Student: Which surface does this 69-residue minibinder cover? The target is a YafO family toxin from a Stutzerimonas type II toxin-antitoxin system.

Target sequence: MPAVVISRSLRAALTDEPAKDLAAEFRDYKSGALSFGGTFGRDKRFSWPSEAVSHELWHVHLEDEAAIPTWDRLTANFHLRNYTQDNYTSDTMLVYGRLWAAYKAPFLLHSILSPNGHAMMEDGTGMRALAYEYCAEVDAYRREMPGGGWILVE

Starting binder: MTMKEAFIFAKVGKLIRELKAMIRNGISNEEVIAKHDSIAAYARKNGDTDEQIKKMLGPAVELFEKRNA

Backbone model:
């Protein structure tokens, strides 16, 4: 199971304890110990802008207040319908990627788009800045990994 | 909603869904109360007010009361 790293910018936004909680939740989700439809829903690679695509950024939906009735209905009827993880949509997203292009590469969790996550994803200037910040975080992690004091969950 | 608030909301929501499942599956009153109290403590620790916590947990409390009616 790949390690989960919290970017320094996300750590600052969450503070340490919630950041560790997020890393652990995401680790459990990717390992299969935690199913989708709880904290995490639809999970997709960015298709735009080119900077997010080239750095292979992903976004996974988080259950926000507006999503609760829909996610409850999807889960209650999951076995009776052809629902998939893609049906669990919200307007709040965790932006993440891998430190390099490999299945075993650690995940780096970078930002949460809230509120109005879809509108934020459509803001090209904001998304390019976010992708550049992500790249800077990857570079910083690679320089500092053996003692850099990063929040990391294995 | 801030990034922190957004994540805490999603996690508390998942925990409440687990609590509701415990209630529906007949888990003991003692275990249900313990889970409820742990969720409330987690939410409070991470900045939710007592009024917000009461609102979020209200549906689970209602479900529990119906089970024990």
């Amino acid at each position: 199971m790949p390690a989960v790293v919290i970017s320094r910018s996300l750590r600052a936004a969450l503070t340490d304890e919630p950041a560790k909680d997020l890393a652990a939740e995401f680790r459990d989700y990717k390992s299969g110990a935690l199913s989708f439809g709880g904290t995490f829903g639809r999970d997709k690679r960015f298709s735009w802008p080119s900077e997010a695509v080239s750095h292979e950024l992903w976004h996974v939906h988080l259950e926000d207040e507006a999503a609760i009735p829909t996610w409850d209905r999807l889960t209650a009827n999951f076995h009776l319908r052809n629902y998939t993880q893609d049906n669990y949509t919200s307007d709040t997203m965790l932006v993440y990627g891998r430190l390099w292009a490999a299945y075993k590469a650690p995940f780096l969790l970078h930002s949460i788009l809230s509120p109005n996550g879809h509108a934020m994803m459509e803001d090209g200037t904001g998304m390019r800045a976010l992708a550049y910040e992500y790249c800077a975080e990857v570079d910083a992690y690679r320089r500092e990994m053996p003692g850099g004091g990063w929040i990391l969950v294995e | 909603m801030t990034m922190k608030e957004a994540f805490i909301f999603a996690k508390v929501g998942k925990l409440i869904r687990e609590l509701k499942a415990m209630i529906r599956n007949g888990i003991s009153n003692e275990e249900v109360i313990a889970k409820h109290d742990s969720i409330a403590a987690y939410a409070r620790k991470n900045g939710d007010t007592d009024e917000q916590i009461k609102k979020m947990l209200g549906p689970a409390v209602e479900l529990f009361e119906k089970r024990n009616a």

Tutor: It lies mainly with its first helix across the target's helical residues from A13 to E25, the loop at G37 and G38, the stretch from E63 to D72, and I112 and S114. All structures and binding effects here are computed, not measured. Swaps are always in the binder, and the residues they touch are the target's.

Student: The binder's R17 forms salt bridges with E63 and D72 and hydrogen-bonds to the G37 backbone. What happens to binding with R17->K?

Tutor: Predicted binding falls sharply, and the mutant has no reliable docked position. Lysine keeps the charge, but probably lacks the reach and spread of hydrogen-bond donors that let arginine join these partners.

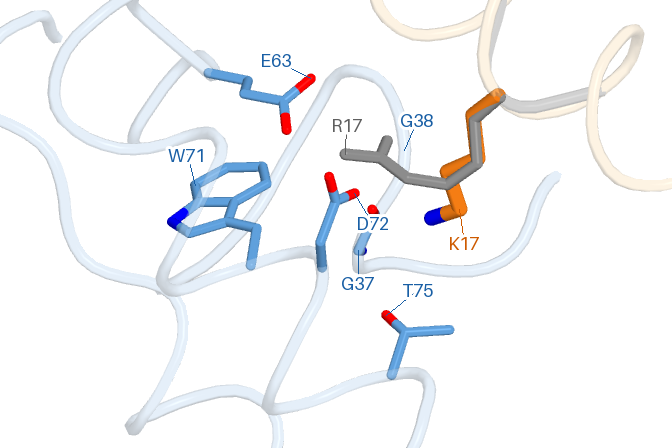
R17->K overlaid on the earlier pose near G37, E63 and D72, with the old side chain gray, the new one orange and target residues blue. Each close-up shows one of several predicted models, with close polar atoms joined by dashes; the text goes by what most predictions agree on, which may be fewer bonds.

Student: M3 rests against A13 and I112, and K4 against L14 and P18. In what direction, if any, would M3->E with K4->N move binding?

Tutor: Steeply downward, by prediction, with no dependable pose. Polar replacements may suit this nonpolar patch poorly, though I can't separate their effects.

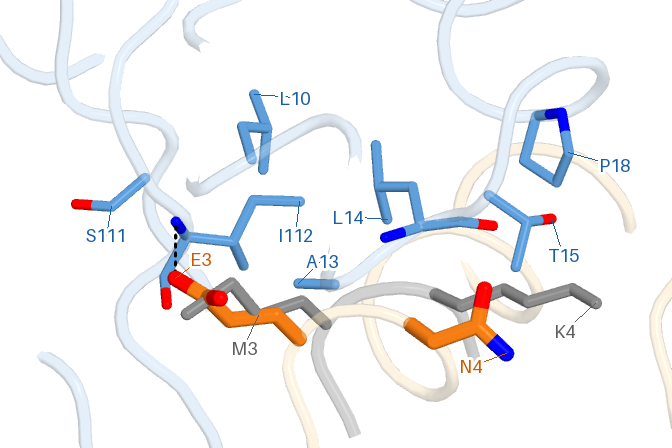
M3->E and K4->N near the target's A13, L14, P18 and I112.

Student: K14 pairs with E25 and lies against G38. Should K14->I be avoided?

Tutor: Yes, modelled binding drops heavily, and the binder's placement becomes uncertain. A short, branched hydrocarbon is probably a poor substitute for a flexible, positive side chain between an acid and a loop.

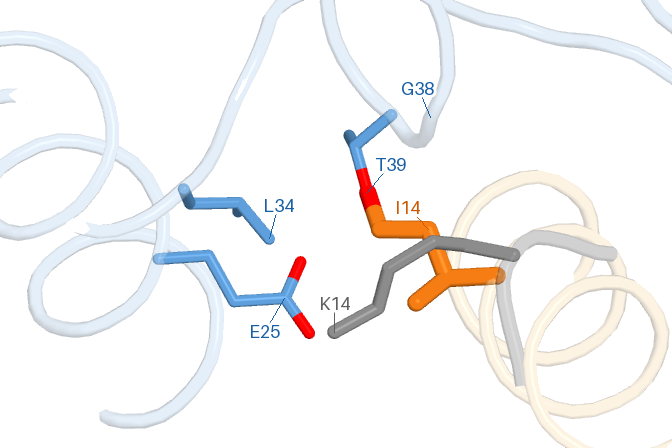
K14->I beside the target's E25, G38 and T39.

Student: K4 touches L14 and P18, while K11 makes a salt bridge with E25. Rate K4->E plus K11->Y as positive, negative or null for affinity.

Tutor: Strongly negative, the prediction says, and no convincing complex emerges. Tyrosine gives up the charge pairing with E25, and glutamate makes the binder less positive against an acidic surface. Either could matter.

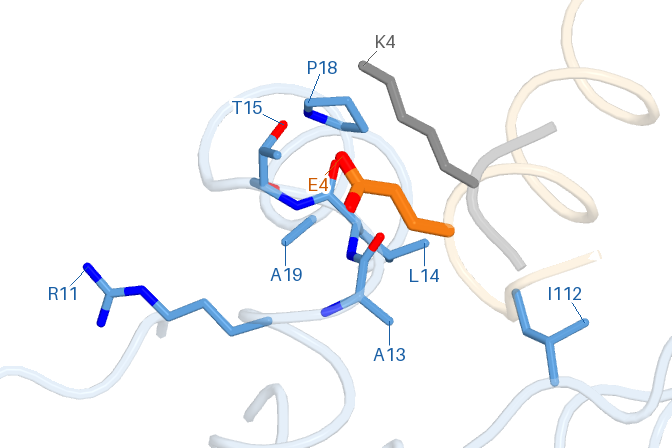
K4->E overlaid on the earlier pose near the target's L14, T15 and P18.

Student: G13 only grazes E63, and K45, in the second helix, pairs with the target's E17. Could G13->D with K45->R cost the binder some grip?

Tutor: Yes, the predicted grip loosens greatly, leaving no trustworthy pose. Arginine preserves the charge, so I suspect repulsion between the new aspartate and E63, but neither swap is isolated.

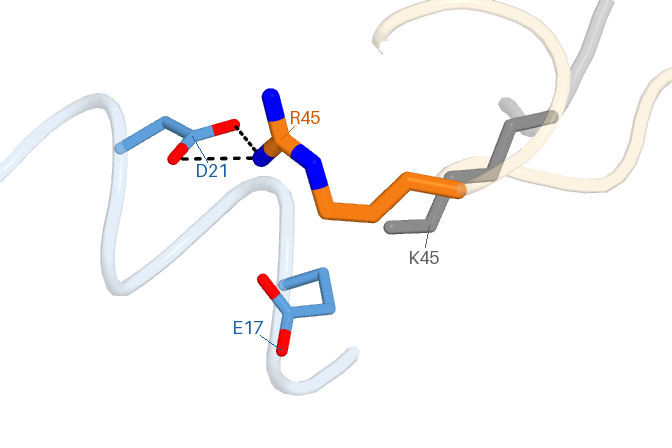
K45->R beside the target's E17 and D21.

Student: M3 sits on A13 and I112, and Y42 hydrogen-bonds to D21. What's the binding outcome of M3->E with Y42->F?

Tutor: A large computed reduction. The binder's E3 keeps both contacts and adds a hydrogen bond to the I112 backbone, while F42, without a hydroxyl, hardly reaches D21. Burying a charge may be costly, but the blame could lie with either swap.

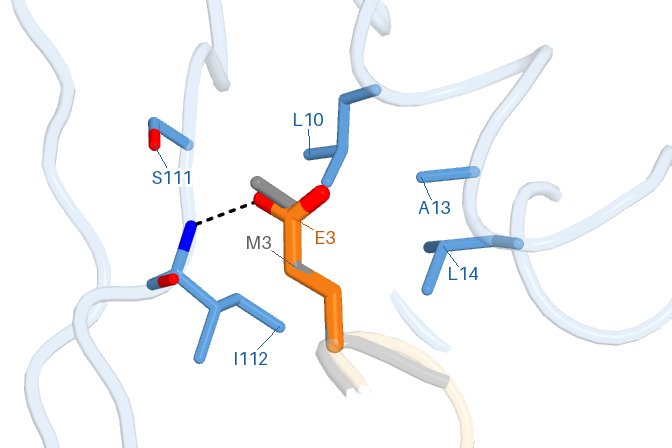
M3->E near the target's A13, L14 and I112.

Student: F7 lies against D21 and L22. Suppose we introduce F7->W: what happens to binding?

Tutor: Predicted binding increases, and this becomes the running best. W7 contacts P18, L22, E25 and T39 and hydrogen-bonds to the P18 backbone. The larger ring probably fills the site better, and its NH supplies a donor that phenylalanine lacks.

Elsewhere, the binder's K20 now pairs with D72 and its R24 touches A76. K14 loses its salt bridge to E25 and Y42 its bond to D21, so neither link appears essential.

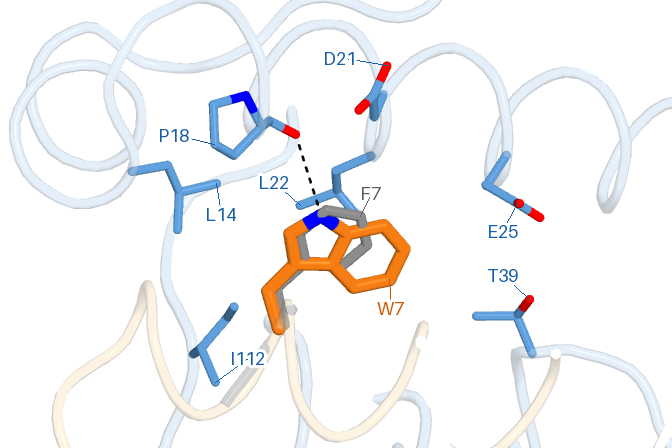
F7->W among the target's P18, L22, E25 and T39.

Student: In that design, M1 brushes S114 and P115, and F9 rests on D64, E65 and I68. Which way, if any, would M1->E with F9->Y move binding?

Tutor: Far downward in the model. The binder's Y9 keeps the same partners and its E1 just skims A13. Its K14 shifts from G38 and T39 to E25, and R17 loses its bond to G37. That loosening at the loop may matter, but I can't assign it to one swap.

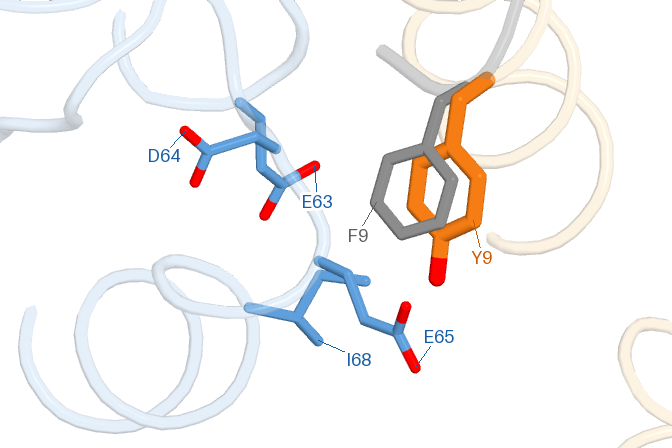
F9->Y beside the target's D64, E65 and I68.

Student: K11 pairs with E25, and G58, in the third helix, has no lasting target contact. Should K11->R with G58->S be avoided?

Tutor: Yes, expected binding drops, though not drastically. The binder's R11 keeps the salt bridge and S58 stays clear of the target. Y42 regains D21 and W7 touches it too, while R24 leaves A76. These contacts don't clearly explain the loss.

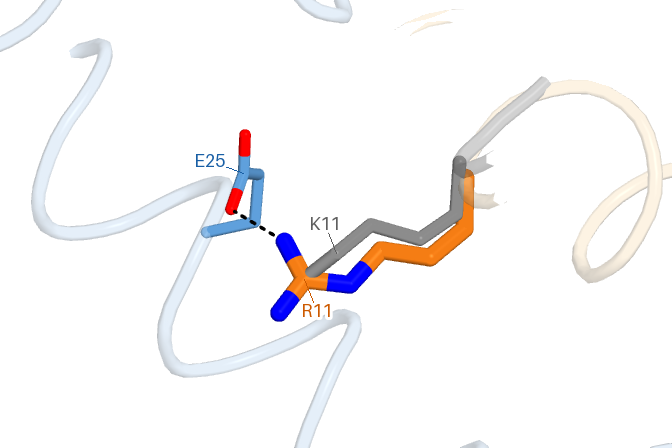
K11->R beside the target's E25.

Student: K4 now touches just L14. Is K4->E alone positive, negative or null for affinity?

Tutor: Null, most likely, as the prediction hardly changes, and the running best keeps its lysine. E4 still lies against L14, suggesting that the side chain's carbon stem matters more than its charge. That points toward K11->Y in the earlier pair, although that mutant lacked W7.

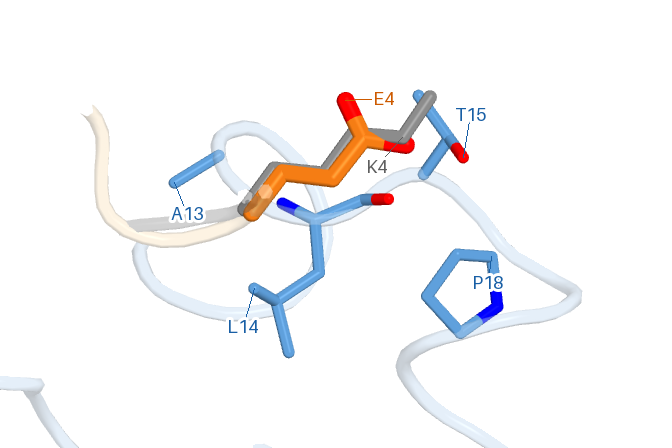
K4->E near the target's L14 and P18.

Student: K14 lies on G38 and T39. R17 bonds to the G37 and G38 backbones, pairs with E63 and rests against W71 and D72. Could K14->H with R17->I cost some grip?

Tutor: Yes, the modelled grip is far weaker, with no credible docking. Isoleucine cannot make arginine's polar links, and histidine is shorter than lysine and mostly uncharged. Both may contribute.

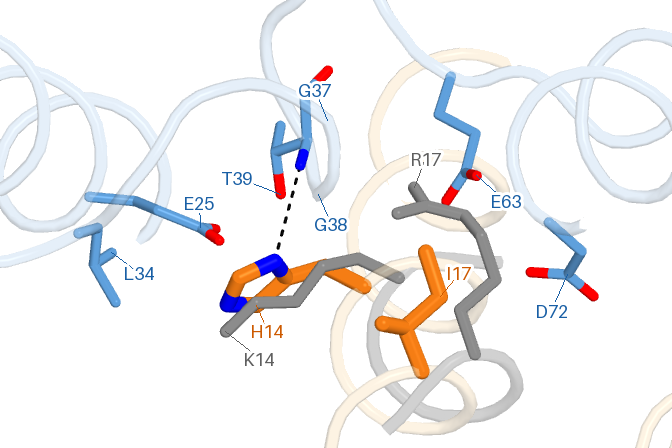
R17->I and K14->H near the target's G37, G38, T39, E63 and D72.

Student: I8 touches P18, and R17 has that same network around G37 and E63. What's the outcome of I8->M with R17->L?

Tutor: A major reduction in predicted binding, and the pose is unresolved. Leucine offers nothing to the acids or backbone carbonyls, which could be explanation enough. Methionine's own effect remains unknown.

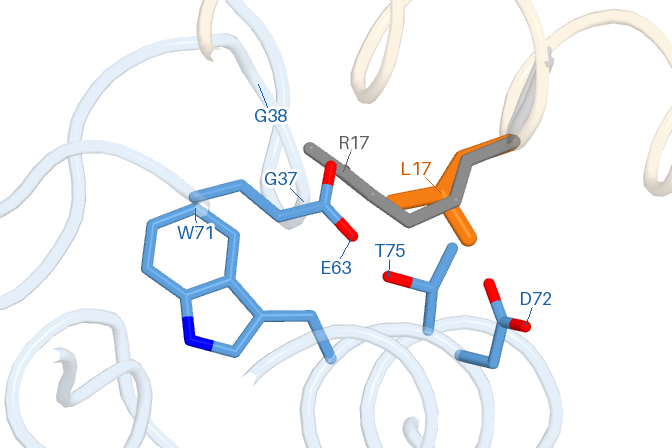
R17->L overlaid on the earlier pose near the target's G37, G38, E63 and D72.

Student: K4 contacts L14, and F9 contacts D64, E65 and I68. What happens to binding if we introduce K4->M and F9->L?

Tutor: Computed binding decreases greatly, and the binder finds no secure placement. Since position 4 tolerates glutamate, I lean toward leucine fitting poorly by those acids, but methionine isn't cleared.

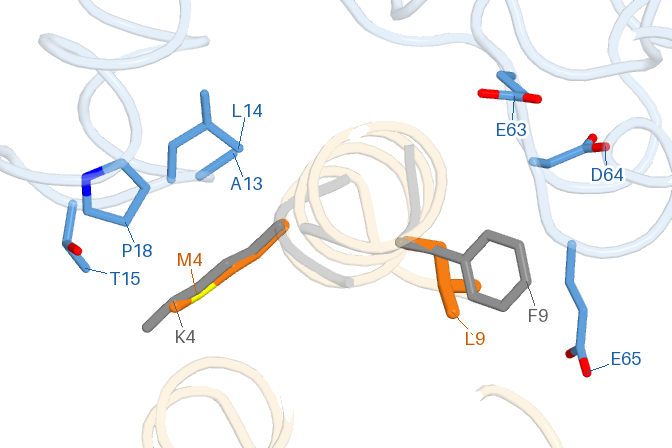
K4->M and F9->L near the target's L14, P18, D64 and E65.

Student: Take R17 again, between the G37 loop, E63 and D72. In what direction, if any, would R17->E move binding?

Tutor: Sharply downward, as predicted, without a reliable pose. Glutamate would face two acids that likely repel it, and it cannot donate hydrogen bonds to the loop's carbonyls.

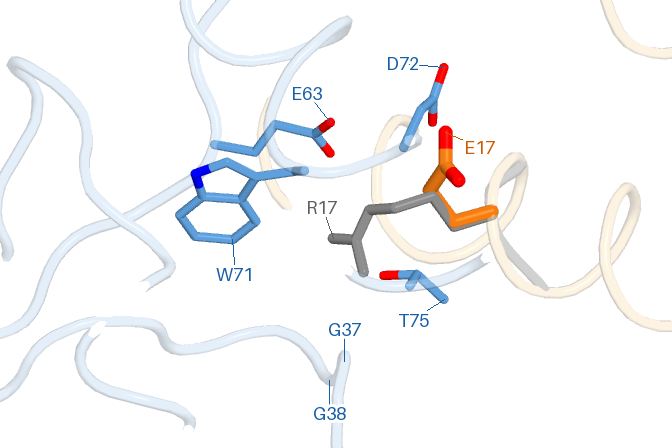
R17->E overlaid on the earlier pose near the target's G37, G38, E63 and D72.

Student: F9 covers D64, E65 and I68, and K20 forms a salt bridge with D72. Should F9->L with K20->S be avoided?

Tutor: Yes, predicted binding drops a long way. The binder's L9 retains only E65, and S20 loses steady contact. K14 again moves from the loop to E25, and R17 lets go of G37. Shortening both side chains may unsettle this end of the interface, though their shares are unclear.

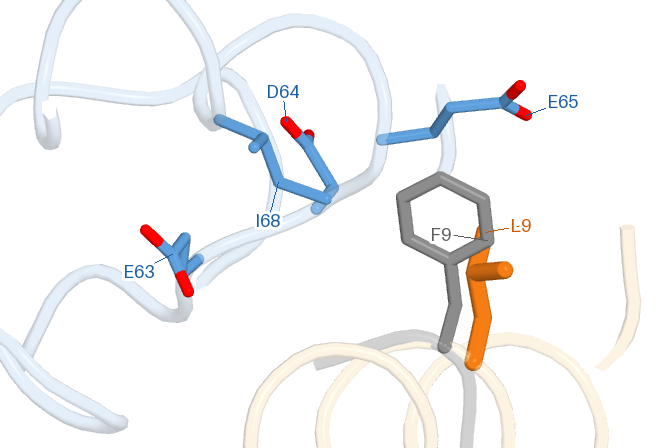
F9->L beside the target's D64, E65 and I68.

Student: A6 scarcely reaches T92, I112 and S114, and the binder's A21 has no regular partner. Rate A6->I with A21->M for affinity.

Tutor: Positive, according to the prediction, and this mutant, still carrying W7, becomes the running best. The binder's I6 settles against S114 and its M21 against T75 and A76. K4 also regains P18, and R24 forms a salt bridge with D72. Larger nonpolar side chains probably fill gaps that alanine leaves, but either might supply most of the gain.

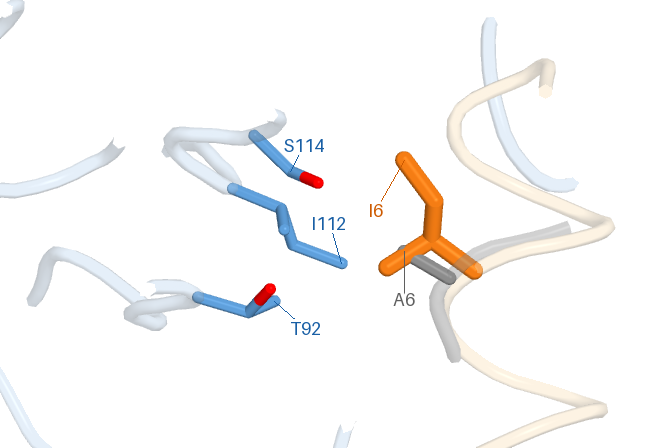
A6->I near the target's T92, I112 and S114.

Student: F9 still rests on D64, E65 and I68, while K55 barely meets E65. Could F9->Q with K55->R cost some grip?

Tutor: No, the predicted grip stays about as before, and the running best stands. The binder's Q9 only brushes D64 and E65, R55 has no steady partner, and K14 gains a backbone hydrogen bond with E63. So a ring at position 9 seems dispensable here, perhaps because glutamine suits the polar surroundings or the new bond compensates.

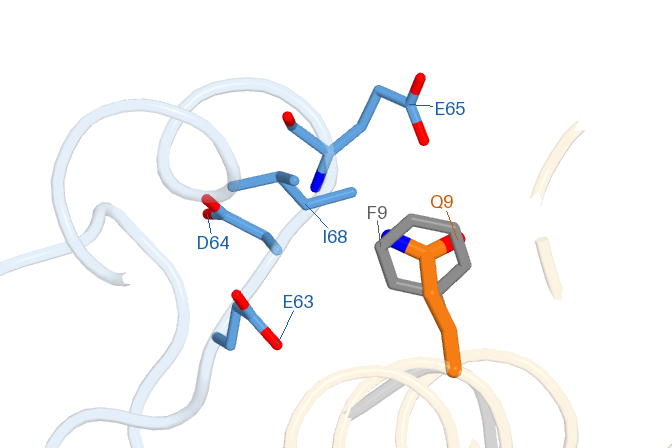
F9->Q beside the target's D64, E65 and I68.

Student: Which design comes out best overall?

Tutor: The one carrying A6->I, F7->W and A21->M. It is predicted to bind far better than the start, with a confidently modelled interface.

Final binder: MTMKEIWIFAKVGKLIRELKMMIRNGISNEEVIAKHDSIAAYARKNGDTDEQIKKMLGPAVELFEKRNA

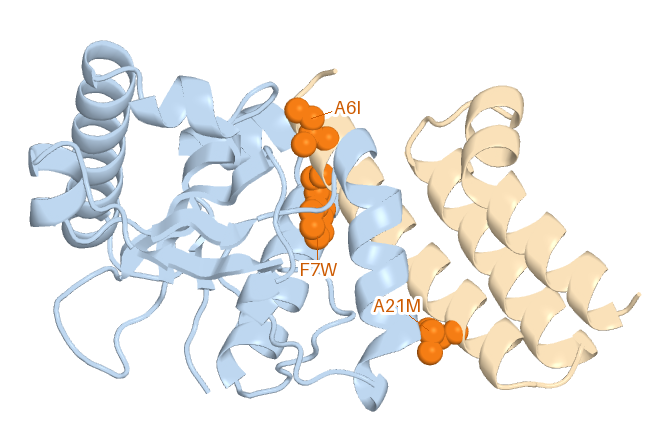
The whole final complex, with the target pale blue, the binder pale orange and the side chains that differ from the start as orange spheres.

Student: So what does this target want from a binder?

Tutor: The predictions favor a helix that offers positive side chains to the target's acids and bulky nonpolar ones to the gaps nearby. The binder's position 17 needs arginine, joining the G37 loop to the E63 and D72 region, and position 7 prefers tryptophan against P18, L22 and T39. Isoleucine at 6 and methionine at 21 are favored as a pair, reaching S114 and the T75 and A76 patch.

Lysine at 14 is worth keeping beside the loop. On weaker evidence, so are K11 by E25, K20 by D72 and M3 on A13 and I112, with R24 adding another link to D72. Position 4 accepts glutamate, and position 9 accepts glutamine alongside K55->R, although mutants with leucine or tyrosine at 9 fare badly.

The predictions argue against replacing R17, even with lysine, and against isoleucine at 14. They also suggest caution with new acids at binder positions 3 and 13, and with assuming that an unchanged charge means unchanged binding.